Designing a minibinder against a bacterial acyl-CoA dehydrogenase

The target is a bacterial acyl-CoA dehydrogenase, or possibly one domain of it, from a family of flavin enzymes that oxidize acyl-CoA thioesters.

Target sequence: MTTFNYSRPGIAPQALGIAAGALEAAVKYAKERVQFGKTLSSFQGMRWMLAEMALSVEAARGLVYRVACLIDDDPNSTDIPKFASMAKWIASDTAMKVTTDAVQIFGGYGYIREYPVERMMRDAKITQIYKGTNQVQRIIVANQLLK

The binder is a 68-residue minibinder with this starting sequence: MDERKQYKLGVIAAEAAMEGLNAKSEEQDRKRLELMAKTQEYMDMDLSDEEYDAAYDELERALKELRQ

Predicted complex (target, then binder):
Amino acid sequence: MTTFNYSRPGIAPQALGIAAGALEAAVKYAKERVQFGKTLSSFQGMRWMLAEMALSVEAARGLVYRVACLIDDDPNSTDIPKFASMAKWIASDTAMKVTTDAVQIFGGYGYIREYPVERMMRDAKITQIYKGTNQVQRIIVANQLLK
Amino acid sequence: MDERKQYKLGVIAAEAAMEGLNAKSEEQDRKRLELMAKTQEYMDMDLSDEEYDAAYDELERALKELRQ
Repeated sequence: MTTFNYSRPGIAPQALGIAAGALEAAVKYAKERVQFGKTLSSFQGMRWMLAEMALSVEAARGLVYRVACLIDDDPNSTDIPKFASMAKWIASDTAMKVTTDAVQIFGGYGYIREYPVERMMRDAKITQIYKGTNQVQRIIVANQLLK
Repeated sequence: MDERKQYKLGVIAAEAAMEGLNAKSEEQDRKRLELMAKTQEYMDMDLSDEEYDAAYDELERALKELRQ
């Protein structure tokens, strides 16, 4: 199958953007919020959680960007449907995880109303469902891998 | 507009969002948000191939400027 799997707008980069925004909000909050005379970013548990969020975002970015590079280099590549499904899958799961973690950080340590992380979490959920659920993406990837 | 082109515009928006972690001034942050908004405007339009090429070059240049 050489046909690119078209979606409008691109769900994978959209989900990546949601995840990046939630991570930015969480990082900014952790650098500004003080508890026990220290910023939240100085506590080891917070540092580990933020690092894991950042790791997930960068991993998703890699697959999202790989699809863009394939489009530039070989728009008829038979690899595009597989990597597009992988990118949509990982970016939407990452967006959900990172926004959920951000809500937990704000809810556990601060005033959640000043940050739109709850809306970001709802938007992240939509990316998991829109243009084929992540269950469908698993099927597409398995079919390409095991054919 | 070609859906592959839509995907590439989406990537610019995502890269601009990623730059929020590196923003060093209110001016940089304002330019970033303007870039994201402009990119969304182009994504909602039915651009011809020539219009897309011009828009993409404009947006890519703006993204490079965010990095100083």

The site is mostly helical, spanning the target's Ala12 to Glu24 and Val57 to Asp72, along with Ala84 and Ala87. Loops contribute Arg8, Pro9, Gly10, Pro75, Asn76 and Lys131. All structures and outcomes here are computational predictions, untested by experiment.

Each step mutates the best design so far, called the incumbent, and is compared with it. Mutations always refer to the binder. The first incumbent is the starting design, which cannot be placed reliably on the target.

The first step combines E15Y, A17T and M18R in the binder's first helix, and predicted binding deteriorates. The mutations exchange an acid for an aromatic ring, add a branched polar group and replace a hydrophobic chain with a positive one. Neither design has a dependable pose, so contacts cannot explain the decline. The starting design stays.

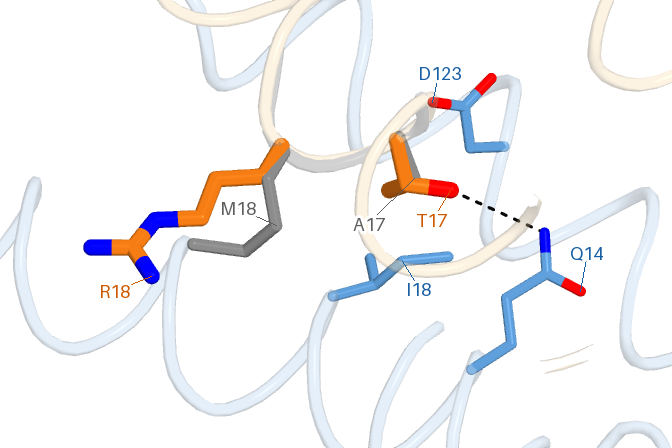
M18R and A17T near the target's Gln14, Ile18 and Asp123, with the old binder laid onto the new pose, old side chains in gray, new ones in orange and target residues in blue. In every panel, a dashed line is a polar contact in that particular model; the text counts only contacts that most of the models share.

In this binder, R4Q, Q6M and Y7H together are predicted to reduce binding. The start of the first helix loses a positive charge, gains a methionine and trades tyrosine for a smaller ring. The placement is still uncertain, which leaves the cause open, and all three are dropped.

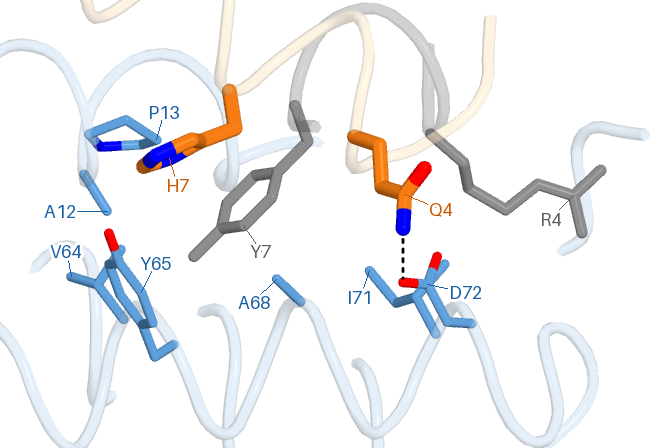
Y7H and R4Q, with target residues including Ala12, Pro13, Val64 and Ile71.

The combination of R4M, V11A and A14P makes the binder bind worse in the model. Proline tends to disrupt helices, but with three mutations and no trustworthy pose, none can be singled out. The incumbent is unchanged.

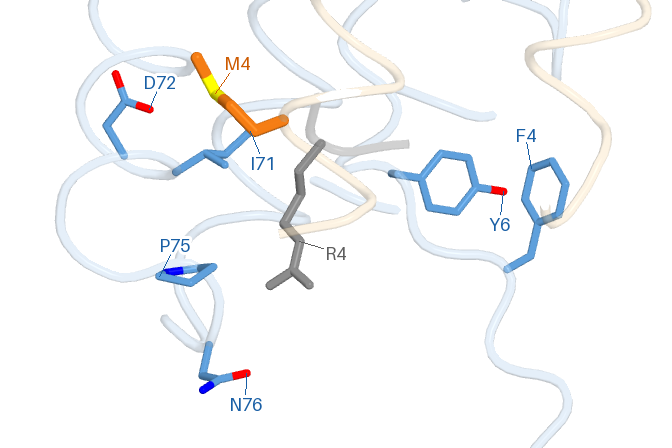
R4M, with target residues including Ile71, Asp72, Pro75 and Asn76.

Predicted binding after Y7W, A13Y and Q40E improves, and a well-defined pose appears. The binder's Trp7 nestles among the target's Ala12, Pro13, Val64, Val67, Ala68, Ile71, Ala84 and Ala87, and forms a hydrogen bond to the backbone of Val64. Such a pocket suits tryptophan, which offers a broad nonpolar face and a single ring NH to donate.

The binder's Tyr13 lies against the target's Gln14 and Gly17, while Glu40, on the binder's second helix, only grazes Gln14. Trp7 looks like an anchor, but the mutations arrive together and the gain belongs to the set. All three enter the new incumbent.

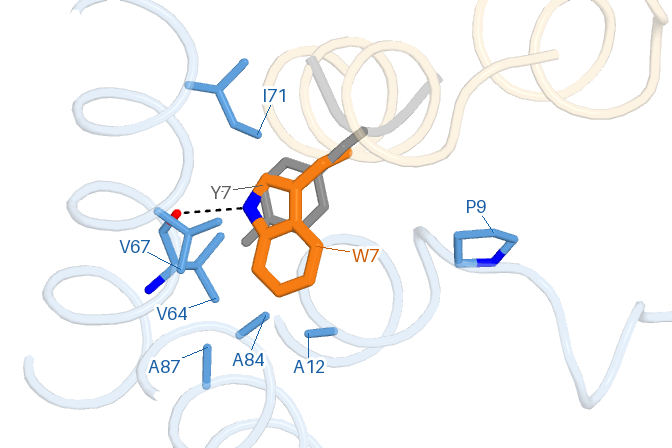
Y7W, with the target's Pro9, Ala12, Val64, Val67, Ile71, Ala84 and Ala87.

The next mutation, K8I, lowers predicted binding. The binder's Lys8 rests against the target's Ala68 and Ile71 and forms a salt bridge with Asp72, whereas isoleucine keeps no lasting contact. Lysine probably fits because its long carbon chain covers nonpolar surface while its charged tip reaches the acid. Lys8 is retained.

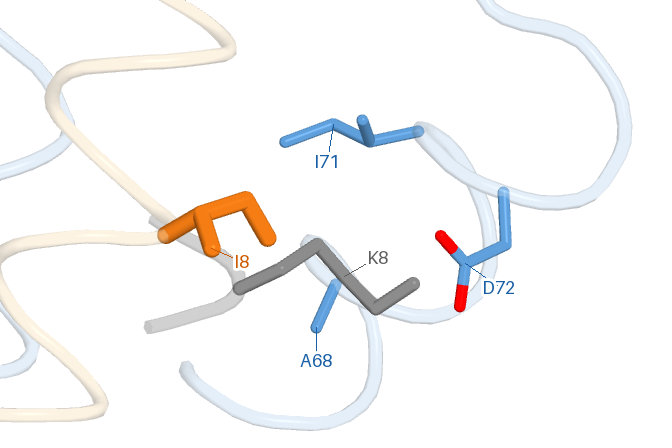
K8I, with the target's Ala68, Ile71 and Asp72.

G20K, further along the first helix, is expected to make the binder bind worse. Its Gly20 just brushes the target's Glu24, and the lysine lies against that residue without forming a salt bridge. The contacts do not explain the loss, but they show that putting a base beside an acid does not guarantee a charge pair. Gly20 stays.

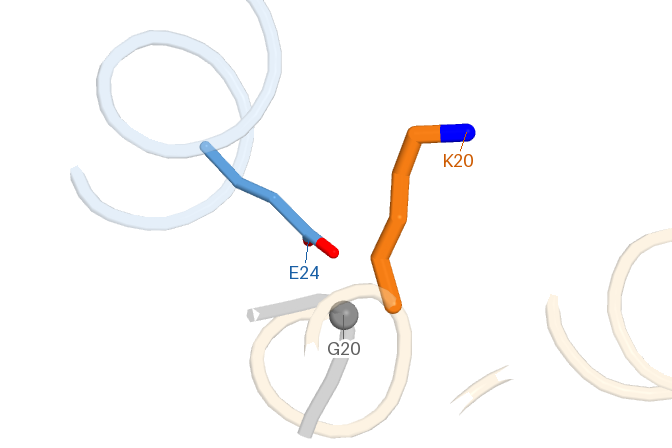
G20K, with the target's Glu24.

Modelled binding after M18F improves. The binder's Met18 touches the target's Ala20 and Arg61; phenylalanine keeps both and extends to Leu16 and Val57. The broad, rigid ring seems to fill this largely hydrophobic patch between target helices better than a thin, flexible chain. Phe18 joins the incumbent.

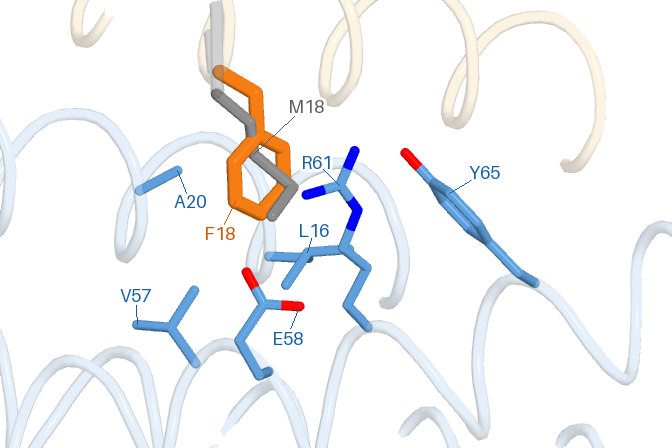
M18F, with the target's Leu16, Ala20, Val57, Glu58, Arg61 and Tyr65.

In the binder's second helix, L33K does not appreciably alter predicted binding. Neither side chain has a consistent contact with the target, which plausibly explains the tolerance. Elsewhere, the binder's Leu21 meets the target's Leu23, and the binder's Arg67 comes near the similarly charged Arg61 of the target. The mutation is not carried forward.

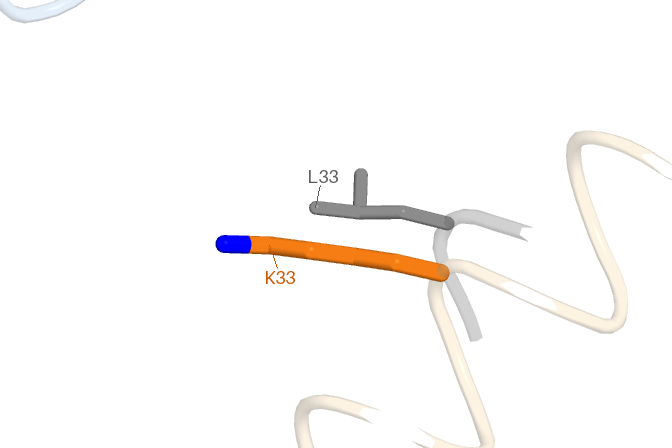
L33K, with no target residue close enough to be drawn.

With R4K, the binder is computed to bind about as well as before. Its Arg4 contacts the target's Ile71 and Pro75, with hydrogen bonds to the Pro75 backbone and to Asn76. Lysine preserves all of this except the Asn76 bond, and a salt bridge between the binder's Asp44 and the target's Arg8 also disappears. Either long, basic side chain appears adequate here. The incumbent keeps Arg4.

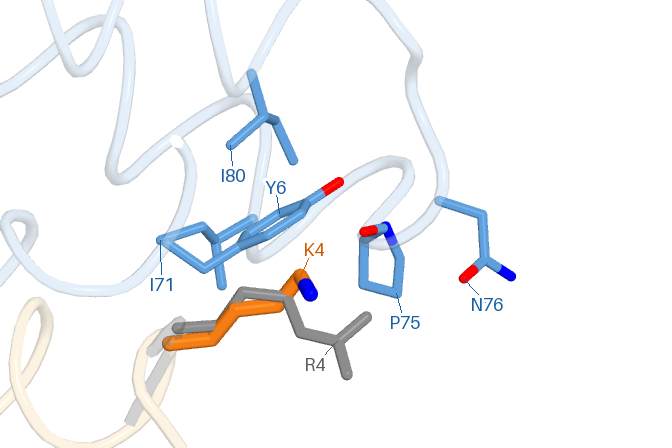
R4K, with target residues including Ile71, Pro75 and Asn76.

Predicted binding after E3I remains comparable. The binder's Glu3 leans on the target's Pro9, and isoleucine touches both Pro9 and Tyr6. Meanwhile the binder's Val11 gains contact with the target's Pro13, and the binder's Met43 loses the target's Gln14. The extra hydrophobic contact brings no clear net benefit, so Glu3 remains.

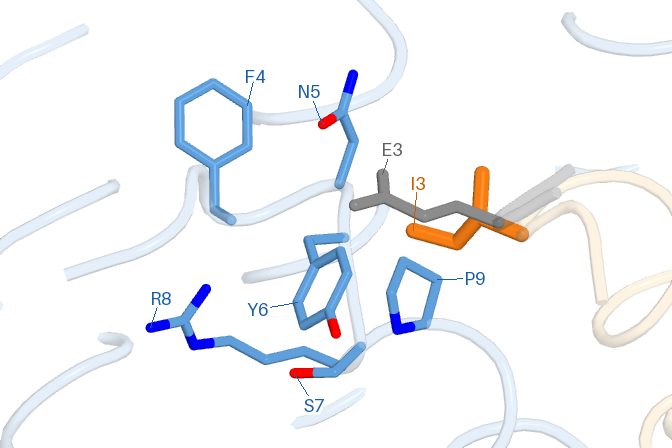
E3I, with the target's stretch from Phe4 to Pro9.

Applied together, E3T, K8T and F18V sharply reduce predicted binding. Thr3 still meets the target's Pro9, but Thr8 gives up Lys8's hold on the target's Ile71 and Asp72. Val18 loses the target's Leu16 and Val57 and scarcely reaches Ala20 and Arg61. The binder's Arg4 also lets go of the target's Pro75 and Asn76, and a few new contacts elsewhere do not compensate. Shortening the side chains at 8 and 18 is a likely cause, though the shares cannot be separated. The set is discarded.

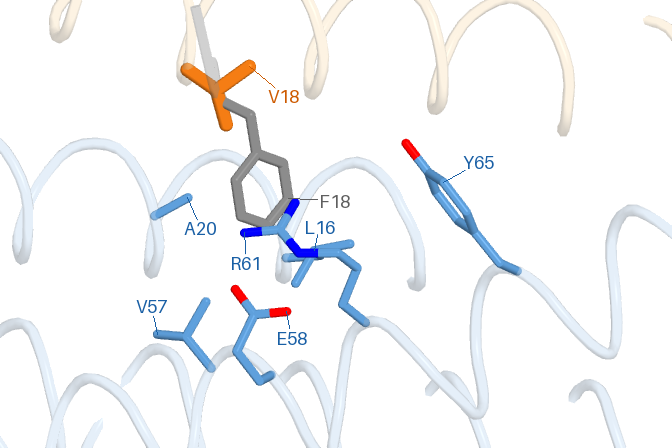
F18V, with the target's Leu16, Ala20, Val57, Glu58, Arg61 and Tyr65.

A14P on its own makes the binder bind far worse in the model. The binder's Ala14 sits against the target's Leu16, and with proline there the complex no longer has a reliable pose. Proline lacks the backbone NH needed for helical hydrogen bonding, so it probably distorts the helix that presents Trp7 and Phe18. Ala14 is kept.

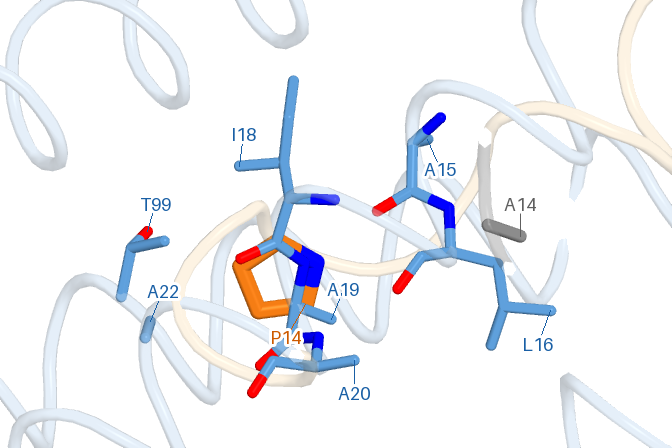
A14P, with the variant laid onto the earlier design's pose and target residues including Leu16, Ala19 and Ala20.

Computed binding after Q6G improves. The binder's Gln6 rests on the target's Pro9, while glycine only skims Pro9 and Gly10. The gains come elsewhere: the binder's Glu3 forms a hydrogen bond to the target's Gly10 backbone, and its Glu40 settles against the target's Arg8 in a salt bridge, although its Met43 loses the target's Gln14. Glycine usually costs helix stability, but here removing the side chain may let the target's loop come closer. Gly6 becomes part of the incumbent.

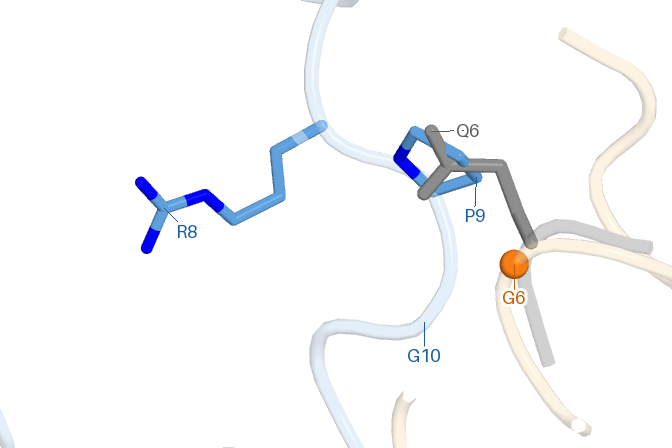
Q6G, with the target's Arg8, Pro9 and Gly10.

In this binder, the reversion F18M reduces predicted binding. Methionine holds on to the target's Ala20 and Arg61 but gives up Leu16 and Val57. This mirrors the earlier step at this position and supports the inference that the ring's wider coverage matters. Phe18 stays.

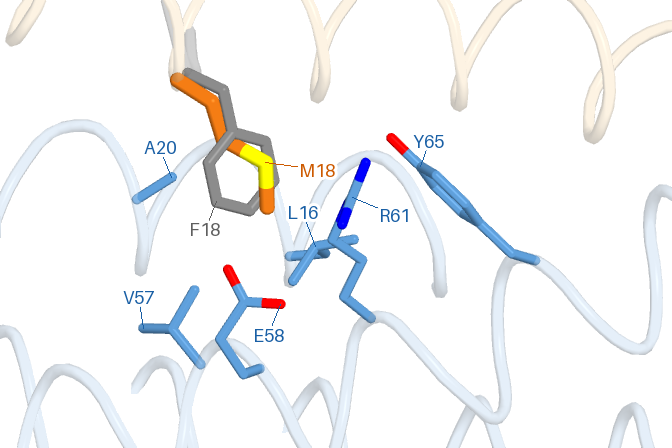
F18M, with the target's Leu16, Ala20, Val57, Glu58, Arg61 and Tyr65.

Y13L is predicted to make the binder bind worse. Its Tyr13 covers the target's Gln14 and Gly17, whereas leucine makes only glancing contact with Gln14. Among other shifts, the binder's Glu40 loses a hydrogen bond to Gln14, and its Met43 moves from the target's Gly10 to Gln14. A glycine leaves a flat spot on a helix, which an aromatic ring probably covers better than a branched chain can. The incumbent retains Tyr13.

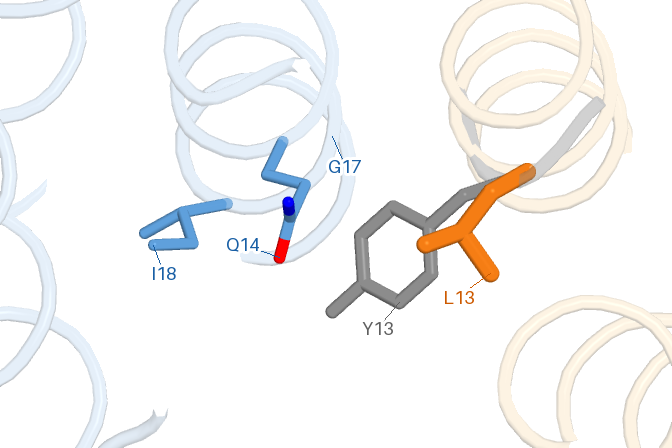
Y13L, with the target's Gln14, Gly17 and Ile18.

Modelled binding after G6I deteriorates. Isoleucine presses on the target's Pro9 more fully than glycine does, and the binder's Met43 regains the target's Gln14. However, the binder's Glu3 loses both its bond to the target's Gly10 backbone and a salt bridge with the target's Lys131, while the binder's Glu40 no longer lies against the target's Arg8. Like glutamine, isoleucine seems to hold the loop away, buying a local contact at its neighbors' expense. Gly6 is kept.

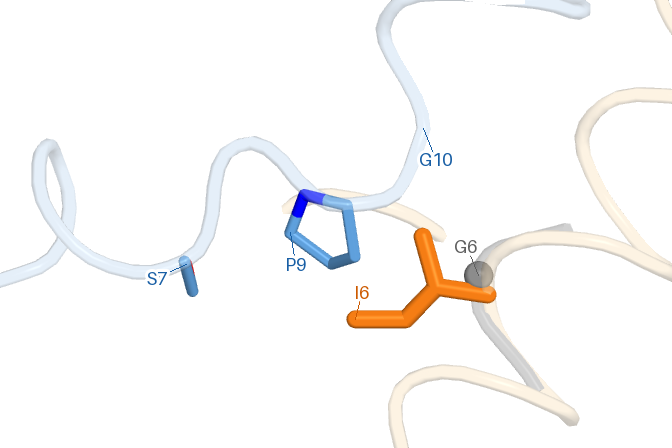
G6I, with the target's Ser7, Pro9 and Gly10.

The mutation F18Y greatly reduces predicted binding. Tyrosine still touches the target's Ala20 and Val57 and adds a hydrogen bond to Glu58, but it loses phenylalanine's contacts with Leu16 and Arg61. The hydroxyl may shift the ring out of its seat, or cost more to remove from water than the new bond repays. The incumbent keeps Phe18.

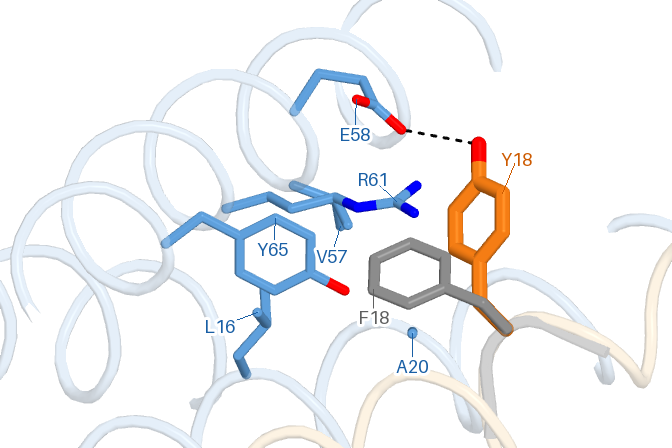
F18Y, with the target's Leu16, Ala20, Val57, Glu58, Arg61 and Tyr65.

The best design overall carries Q6G, Y7W, A13Y, M18F and Q40E. It is predicted to bind far better than the starting design, and its interface is modelled with confidence.

Final sequence: MDERKGWKLGVIYAEAAFEGLNAKSEEQDRKRLELMAKTEEYMDMDLSDEEYDAAYDELERALKELRQ

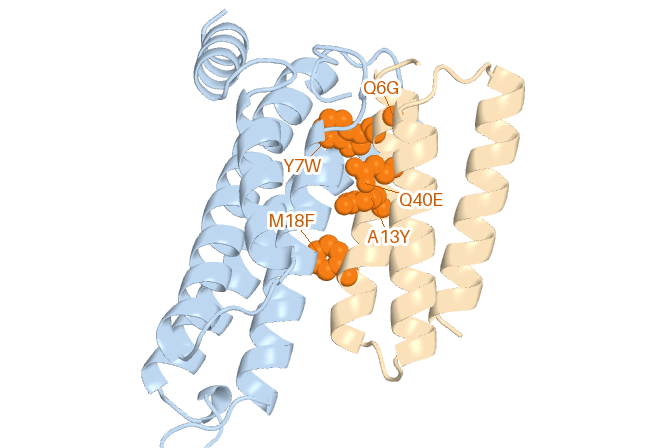
The whole final complex, with the target in pale blue, the binder in pale orange and the side chains that differ from the start as orange spheres.

For this target, the predictions favor an unbroken first helix presenting three aromatic side chains. Trp7 fills the nonpolar pocket around the target's Val64 and Ile71, although its contribution is never isolated. Tyr13 covers the target's Gln14 and Gly17, and Phe18 spans the target's Leu16, Ala20, Val57 and Arg61.

Around this core, they favor lysine at binder position 8 to pair with the target's Asp72, and arginine or lysine at 4 to reach the target's Pro75 backbone. Glycine at 6 appears to leave room for the binder's Glu3 to engage the target's Gly10 and Lys131, and for its Glu40 to join Asp44 in pairing with the target's Arg8. Position 33 tolerates lysine, and position 3 tolerates isoleucine, at least while Gln6 is present.

The predictions argue against proline at binder position 14, glutamine or isoleucine at 6, short branched residues at 8, leucine at 13 and lysine at 20. At 18 they favor a plain phenyl ring: methionine covers too little of the patch, and tyrosine fares far worse despite its added hydrogen bond.